# Side-chain recognition of an iron-sulfur cluster assembly protein

The target is an iron-sulfur cluster assembly protein from Chloroflexota.

Target sequence: MVGIEIVLKAKPTLFSKPEIMIDEKRVYDALRTVYDPEFTMDIVELNMVKRVEIEGTRVIVDLVLTTPFCPMAPFIKLKVERAIRQAIPEVTEVVTHVLDEKWDPPDVLGPMEMVYPDFVNAQPLT

Starting minibinder sequence: PEPPEEDVEELREELEILLDFLRIYAEKDPMYREMLEFFQELLKDLEELHPEEKKDVMEIIKSFKKFFSDPEEFRKIRERLAN

A model of the two together, with the target as the first chain:
């Protein structure tokens, strides 16, 4: 039936409404596919995602890292950007900021001395 | 935005060198193992990367090159992650 194919091609309003809005829920769903290798938990559950801001088709994500390991910042940025672009094709720009603040571990991890025995004493290099 | 897109073959060569380093450390460190597996998959469709993602790959490579040039810095971070 040729008409069905033509109708699908000619009428994008078949999506109920012409909307180029990126839903914050879709962004968080994408971020939940990004895992921290040490904790086997996603970065949202780990409280690494501090803010998601959406400006049309631009997505801004503020992150805090669990480690001072130098190559980790650009690595996690890459994973976040790919995850969002793969999950939300209408995104035109992903901006990730790694914040200069200390990670606040989630309560689900329990006391950090049980997980990272030295965490409570972790300091920047002197 | 950063202007020139890297030559895909040059990026491939740099990434293969990075993989060799990651393989050395991946046995003991799950973070290096995660990176190794991630970049092995990335190599399969390197030409299809978004320009911003190619920039991020190059930034990762630069970070590792800097890190390798200072063995004391590398050792300190590895010890903190291993414990």
């Amino acid at each position: 039936m040729v008409g069905i194919e033509i109708v699908l091609k000619a009428k994008p309003t078949l999506f109920s409404k012409p909307e180029i809005m990126i839903d914050e829920k879709r962004v968080y769903d994408a971020l939940r596919t990004v895992y921290d290798p040490e904790f086997t938990m996603d970065i949202v559950e780990l409280n690494m995602v501090k803010r998601v801001e959406i400006e049309g088709t631009r997505v801004i994500v503020d992150l805090v890292l669990t480690t001072p390991f130098c190559p980790m910042a650009p690595f996690i940025k890459l994973k976040v950007e790919r995850a969002i672009r793969q999950a939300i094709p209408e995104v035109t720009e992903v901006v990730t900021h790694v914040l200069d603040e200390k990670w606040d571990p989630p309560d689900v991890l329990g006391p950090m001395e049980m997980v990272y025995p030295d965490f409570v004493n972790a300091q920047p290099l002197t | 935005p950063e202007p020139p897109e890297e030559d895909v073959e040059e990026l491939r060569e740099e990434l293969e060198i990075l993989l060799d380093f990651l393989r050395i450390y991946a046995e003991k460190d799950p973070m290096y193992r995660e990176m190794l597996e991630f970049f092995q998959e990335l190599l399969k469709d390197l030409e299809e990367l978004h320009p911003e993602e190619k920039k991020d790959v190059m930034e990762i490579i630069k970070s590792f090159k800097k890190f390798f040039s200072d063995p004391e810095e590398f050792r300190k971070i590895r010890e903190r992650l291993a414990n």

All structures and binding outcomes described here come from computational prediction, not from measurement.

## Helices 2 and 3 facing target L78 and R82

With E53D in place, the binder is predicted to bind about as well as the working design, the best so far and initially the starting sequence. In binder helix 3, E53 rests against target L78 and R82 and forms salt bridges with R82 and R85. The shorter aspartate keeps these contacts, suggesting that either acid can reach this basic patch. E53 stays.

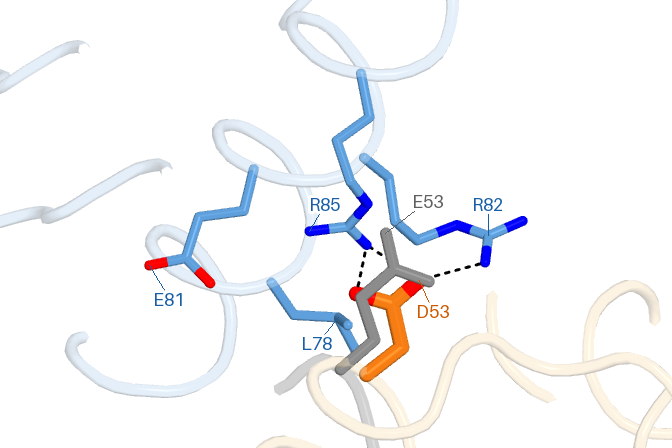
E53D beside target L78, E81, R82 and R85, with the old side chain gray, the new one orange and target residues blue, as in all close-ups. Dashes in these pictures mark polar contacts in a single prediction; some don't hold up in repeat predictions, and the text doesn't count them.

Assessed for binding, the L42V/V57K variant is predicted to be far weaker than the working design. Binder L42, in helix 2, lies against target R82, while V57, in helix 3, grazes L78. The variant has no reliable bound arrangement. Valine may leave a gap, or lysine may bring charge into a nonpolar environment, but the effects cannot be separated. Neither substitution is kept.

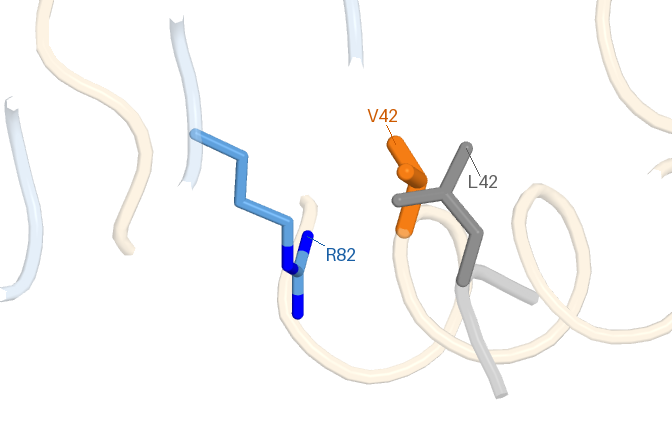
L42V with target R82.

F38Y is a predicted gain for binding. In binder helix 2, F38 contacts target F75, L78, K79 and R82. Tyrosine keeps the packing against F75, L78 and K79 and now hydrogen-bonds to R82, although binder E59 loses touch with target P74. A ring tipped with a hydroxyl appears well suited to a nonpolar patch bordered by arginine. This variant becomes the working design.

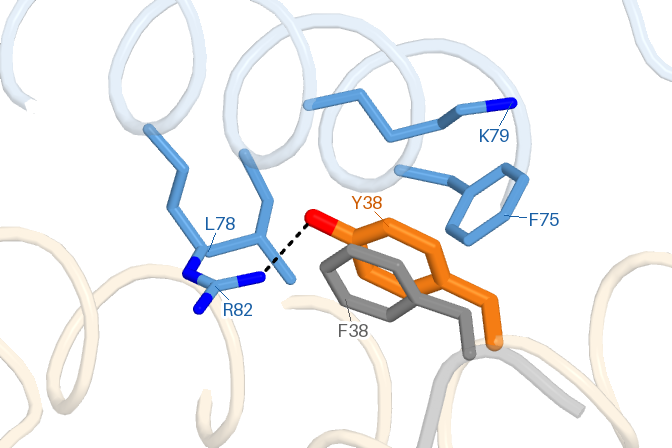
F38Y among target F75, L78, K79 and R82.

The F39Y variant is predicted to engage the target far less strongly than the working design. Binder F39 sits against target F75 and L78, and with tyrosine there, no dependable pose emerges. The same added hydroxyl that suits position 38 probably finds neither room nor a polar partner here. F39 is retained.

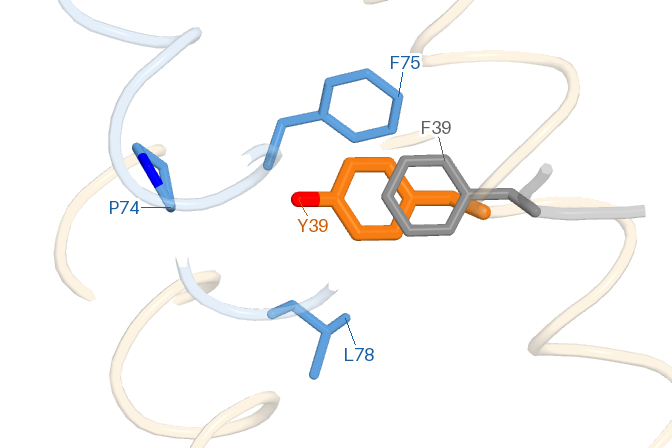
F39Y near target P74, F75 and L78.

With V57Y in place, the binder is expected to bind far worse. In the working design, V57 contacts target L78, whereas the tyrosine variant cannot be placed on the target with confidence. Both variants that put a longer, more polar side chain here fare badly, which suggests a tight, nonpolar site. V57 stays.

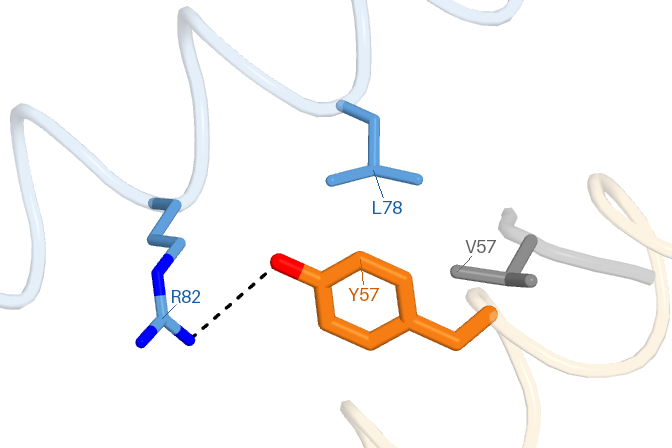
V57Y near target L78 and R82.

When the Y38E variant is assessed, its predicted binding is weaker than that of the working design. Of the tyrosine's partners, glutamate keeps only target F75 and forms no salt bridge with K79 or R82. Binder F39 also loses target L78. Elsewhere, binder M35 reaches target M72, and binder E52 pairs with target R85 while approaching the like-charged E81. Charge seems a poor replacement for the ring's broad surface, and Y38 remains.

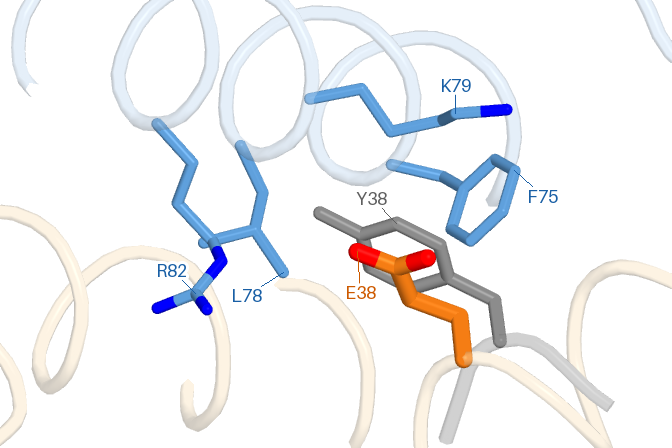
Y38E with target F75, L78, K79 and R82.

## Around target F69, F75 and L78

F67V makes little difference to predicted binding. F67, in binder helix 3, leans on target F69, while valine makes no lasting contact. Binder M35 also loses F69, and binder R80 gains a salt bridge with target E38. The ring appears dispensable, though the new ion pair may offset its loss. The working design keeps F67.

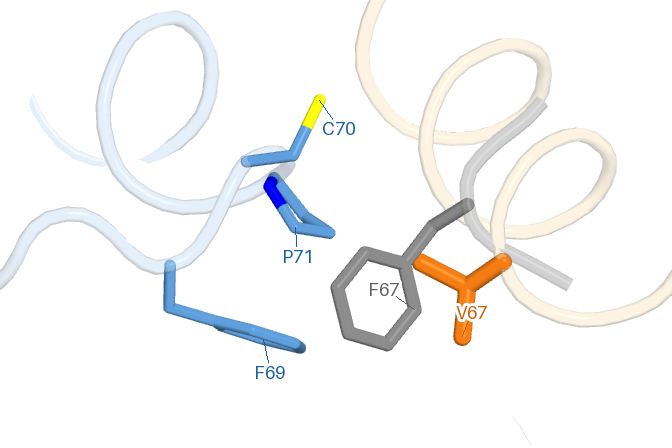
F67V beside target F69, C70 and P71.

The E53Y variant is predicted to engage the target far more weakly than the working design. Tyrosine gives up the salt bridges to target R82 and R85, instead touching L78, E81 and R82 and hydrogen-bonding to the L78 backbone. The binder shifts: its E34 gains target F75, but M35 leaves target F69, D56 leaves L78, and Y38 loses its hydrogen bond to R82. Since aspartate is tolerated, lost charge, added bulk or both are likely responsible. E53 is retained.

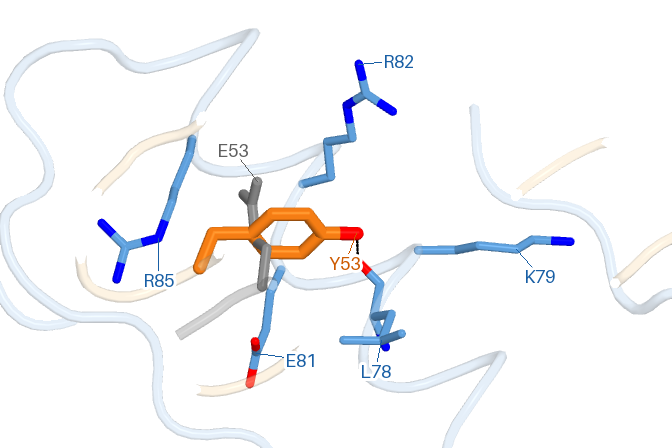
E53Y among target L78, K79, E81, R82 and R85.

With F39L in place, the binder is predicted to bind better. Leucine only brushes target F75 and L78, where phenylalanine rests firmly, but binder L42 now reaches L78 and binder E59 regains target P74. A smaller nonpolar side chain may let its neighbors settle closer, which also fits the poor showing of tyrosine here. F39L joins F38Y in the working design.

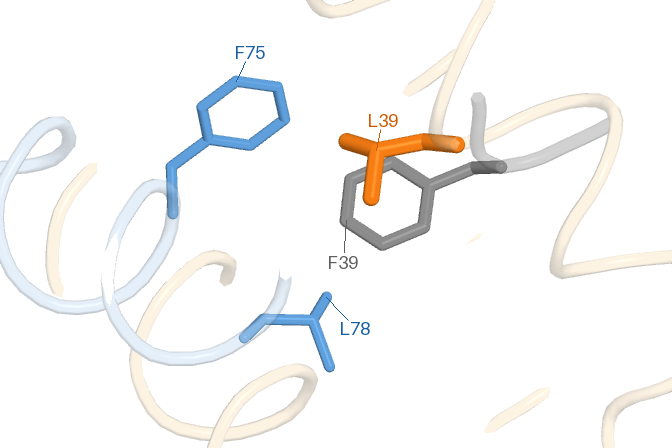
F39L against target F75 and L78.

## Helix 3 along target P74

On assessment, the E59Q variant is expected to bind about as strongly as the working design. Binder E59 touches target P74, and glutamine does likewise. The contact probably depends on the side chain's carbon atoms more than on its charge. E59 stays.

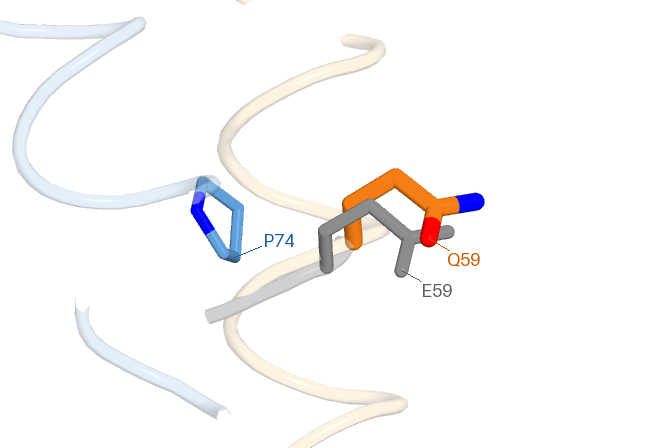
E59Q next to target P74.

D56L/P71R is a gain for predicted binding. Binder D56 touches target L78 but sits close to the like-charged E81. Leucine removes that repulsion and spreads over target P74, K77, L78 and E81, where the carbon stems of charged residues can also offer packing surface. Binder position 71, in a loop, makes no stable target contact as proline or arginine. The contacts point to D56L, but no variant tests it alone. Both substitutions enter the working design.

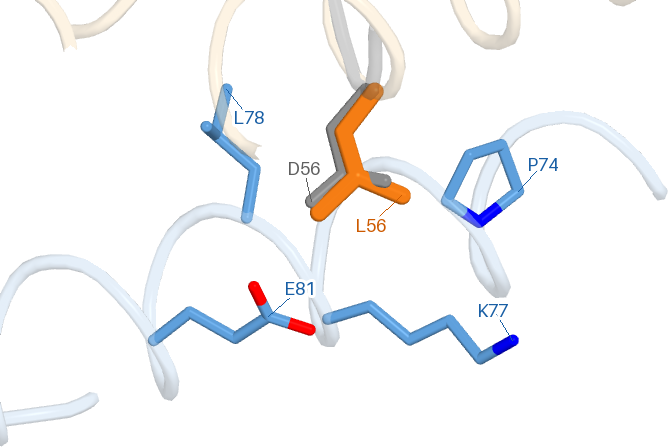
D56L against target P74, K77, L78 and E81.

The I60V variant is predicted to engage the target about as strongly as the working design. Binder I60 contacts target P74, F75 and L78, and the shorter valine loses L78. Binder E53 also loses L78 and its salt bridge to R85, and L56 leaves P74. Meanwhile, binder H50 hydrogen-bonds to target R85 and binder F67 reaches target P71, so gains and losses may balance. I60 remains.

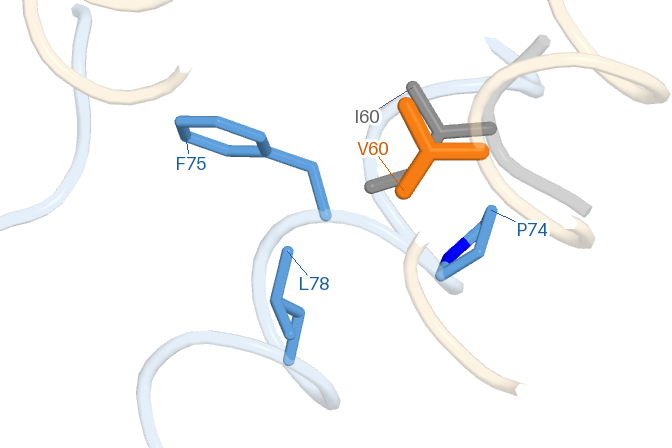
I60V with target P74, F75 and L78.

With E59D in place, predicted binding is essentially unchanged. The shorter acid hardly reaches target P74, and binder L56 loses that contact too. Together with the glutamine variant, this suggests that position 59 contributes little. The substitution is not adopted.

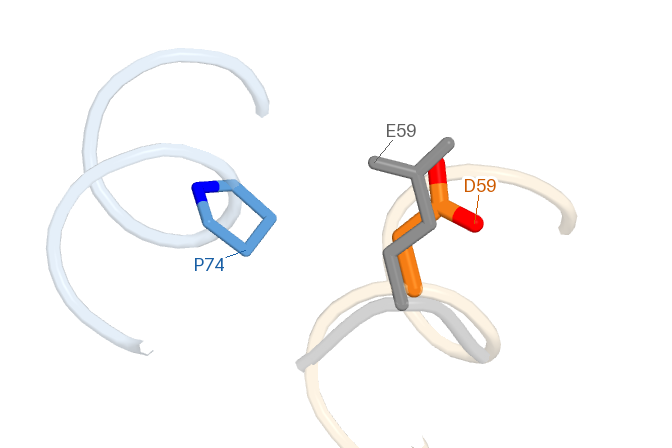
E59D near target P74.

## The rim of the interface and beyond

Binding of the Y32F/F67I variant is computed to be about equal to that of the working design. In binder helix 2, position 32 contacts target F69 with or without its hydroxyl. Isoleucine at 67 keeps F69 and adds target P71. Binder Y38 gains packing against target R82, while L39 loses F75 and I60 loses L78. Nonpolar contact seems sufficient around F69, and neither substitution is carried forward.

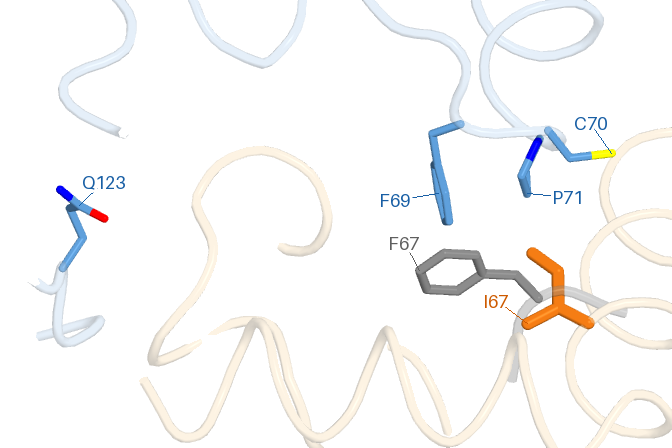
F67I with target F69, C70, P71 and Q123.

I77M is a non-event for predicted binding. This position lies in binder helix 4, and neither side chain contacts the target consistently, so an exchange of nonpolar residues presumably matters little. I77 stays.

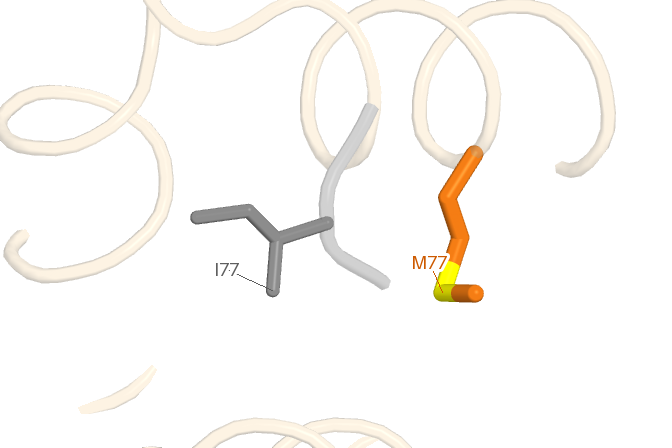
I77M, with the old binder laid onto the new pose and no target residue close enough to be drawn.

The S63G/F67L variant is expected to engage the target much as the working design does. Binder S63 hydrogen-bonds to the backbone of target C70 and rests on target P71, while glycine only skims both. Leucine at 67 preserves the contact with target F69. The serine's hydrogen bond appears inessential, at least in this combination. Neither substitution is kept.

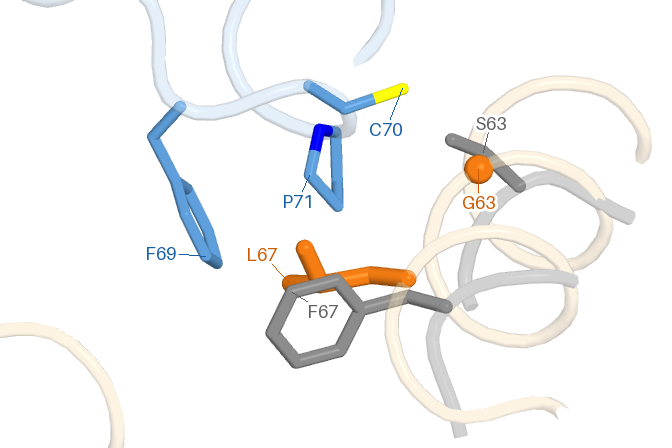
S63G/F67L beside target F69, C70 and P71, with the old binder laid onto the new pose.

With E52Y in place, the binder is predicted to bind about the same. E52, in binder helix 3, makes only glancing contact with target E81 and R85, and tyrosine adds an equally faint touch on T92. Binder E53 loses its salt bridge to R85 and L56 loses P74, without evident cost. The ring apparently finds little to rest on, and E52 remains.

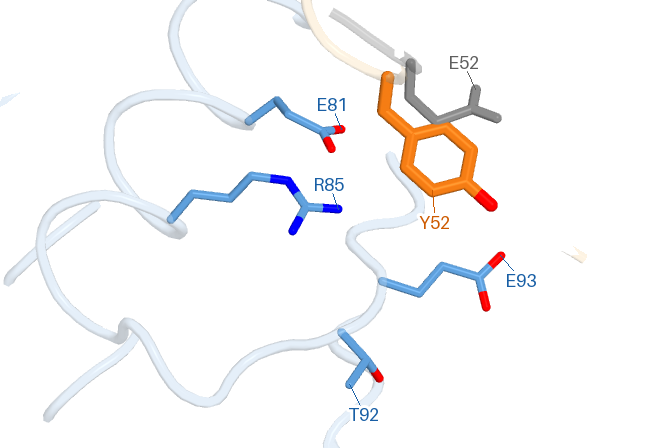
E52Y near target E81, R85, T92 and E93.

## What the target wants from a binder

The best design overall carries F38Y/F39L/D56L/P71R. It is predicted to bind far better than the starting design, with a confidently modelled interface.

Final sequence: PEPPEEDVEELREELEILLDFLRIYAEKDPMYREMLEYLQELLKDLEELHPEEKKLVMEIIKSFKKFFSDREEFRKIRERLAN

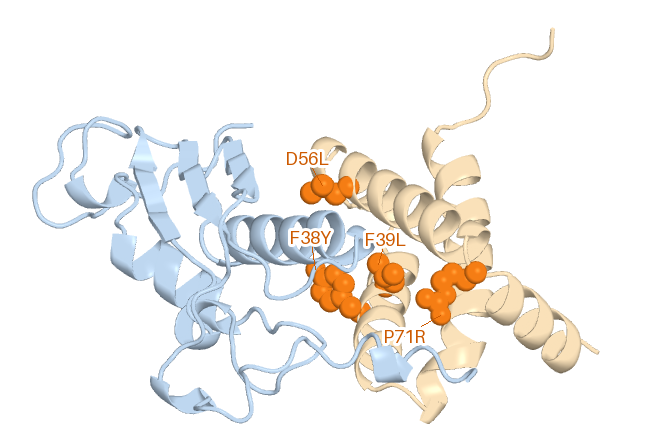
The final complex, with the target pale blue, the binder pale orange and side chains that differ from the start shown as orange spheres.

The predictions favor nonpolar coverage of target P74, F75 and L78, with polar partners for the adjoining R82 and R85. Binder position 38 does best with tyrosine, whose ring covers the patch while its hydroxyl meets R82. Position 39 prefers leucine to an aromatic ring, and position 53 needs an acid, of either length, among the residues tried. Leucine is favored at 56, with the caveat that it arrives together with P71R. Binder L42, V57 and I60 complete the packing around L78, and valine also serves at 60.

Around target F69, the modelled interface uses binder M31, Y32, M35, F64 and F67, although 31, 35 and 64 are never varied. Position 67 accepts smaller nonpolar residues, and positions 52, 59, 63 and 77 tolerate the substitutions tried. The predictions disfavor tyrosine at 39, 53 or 57, glutamate at 38, and the L42V/V57K pair.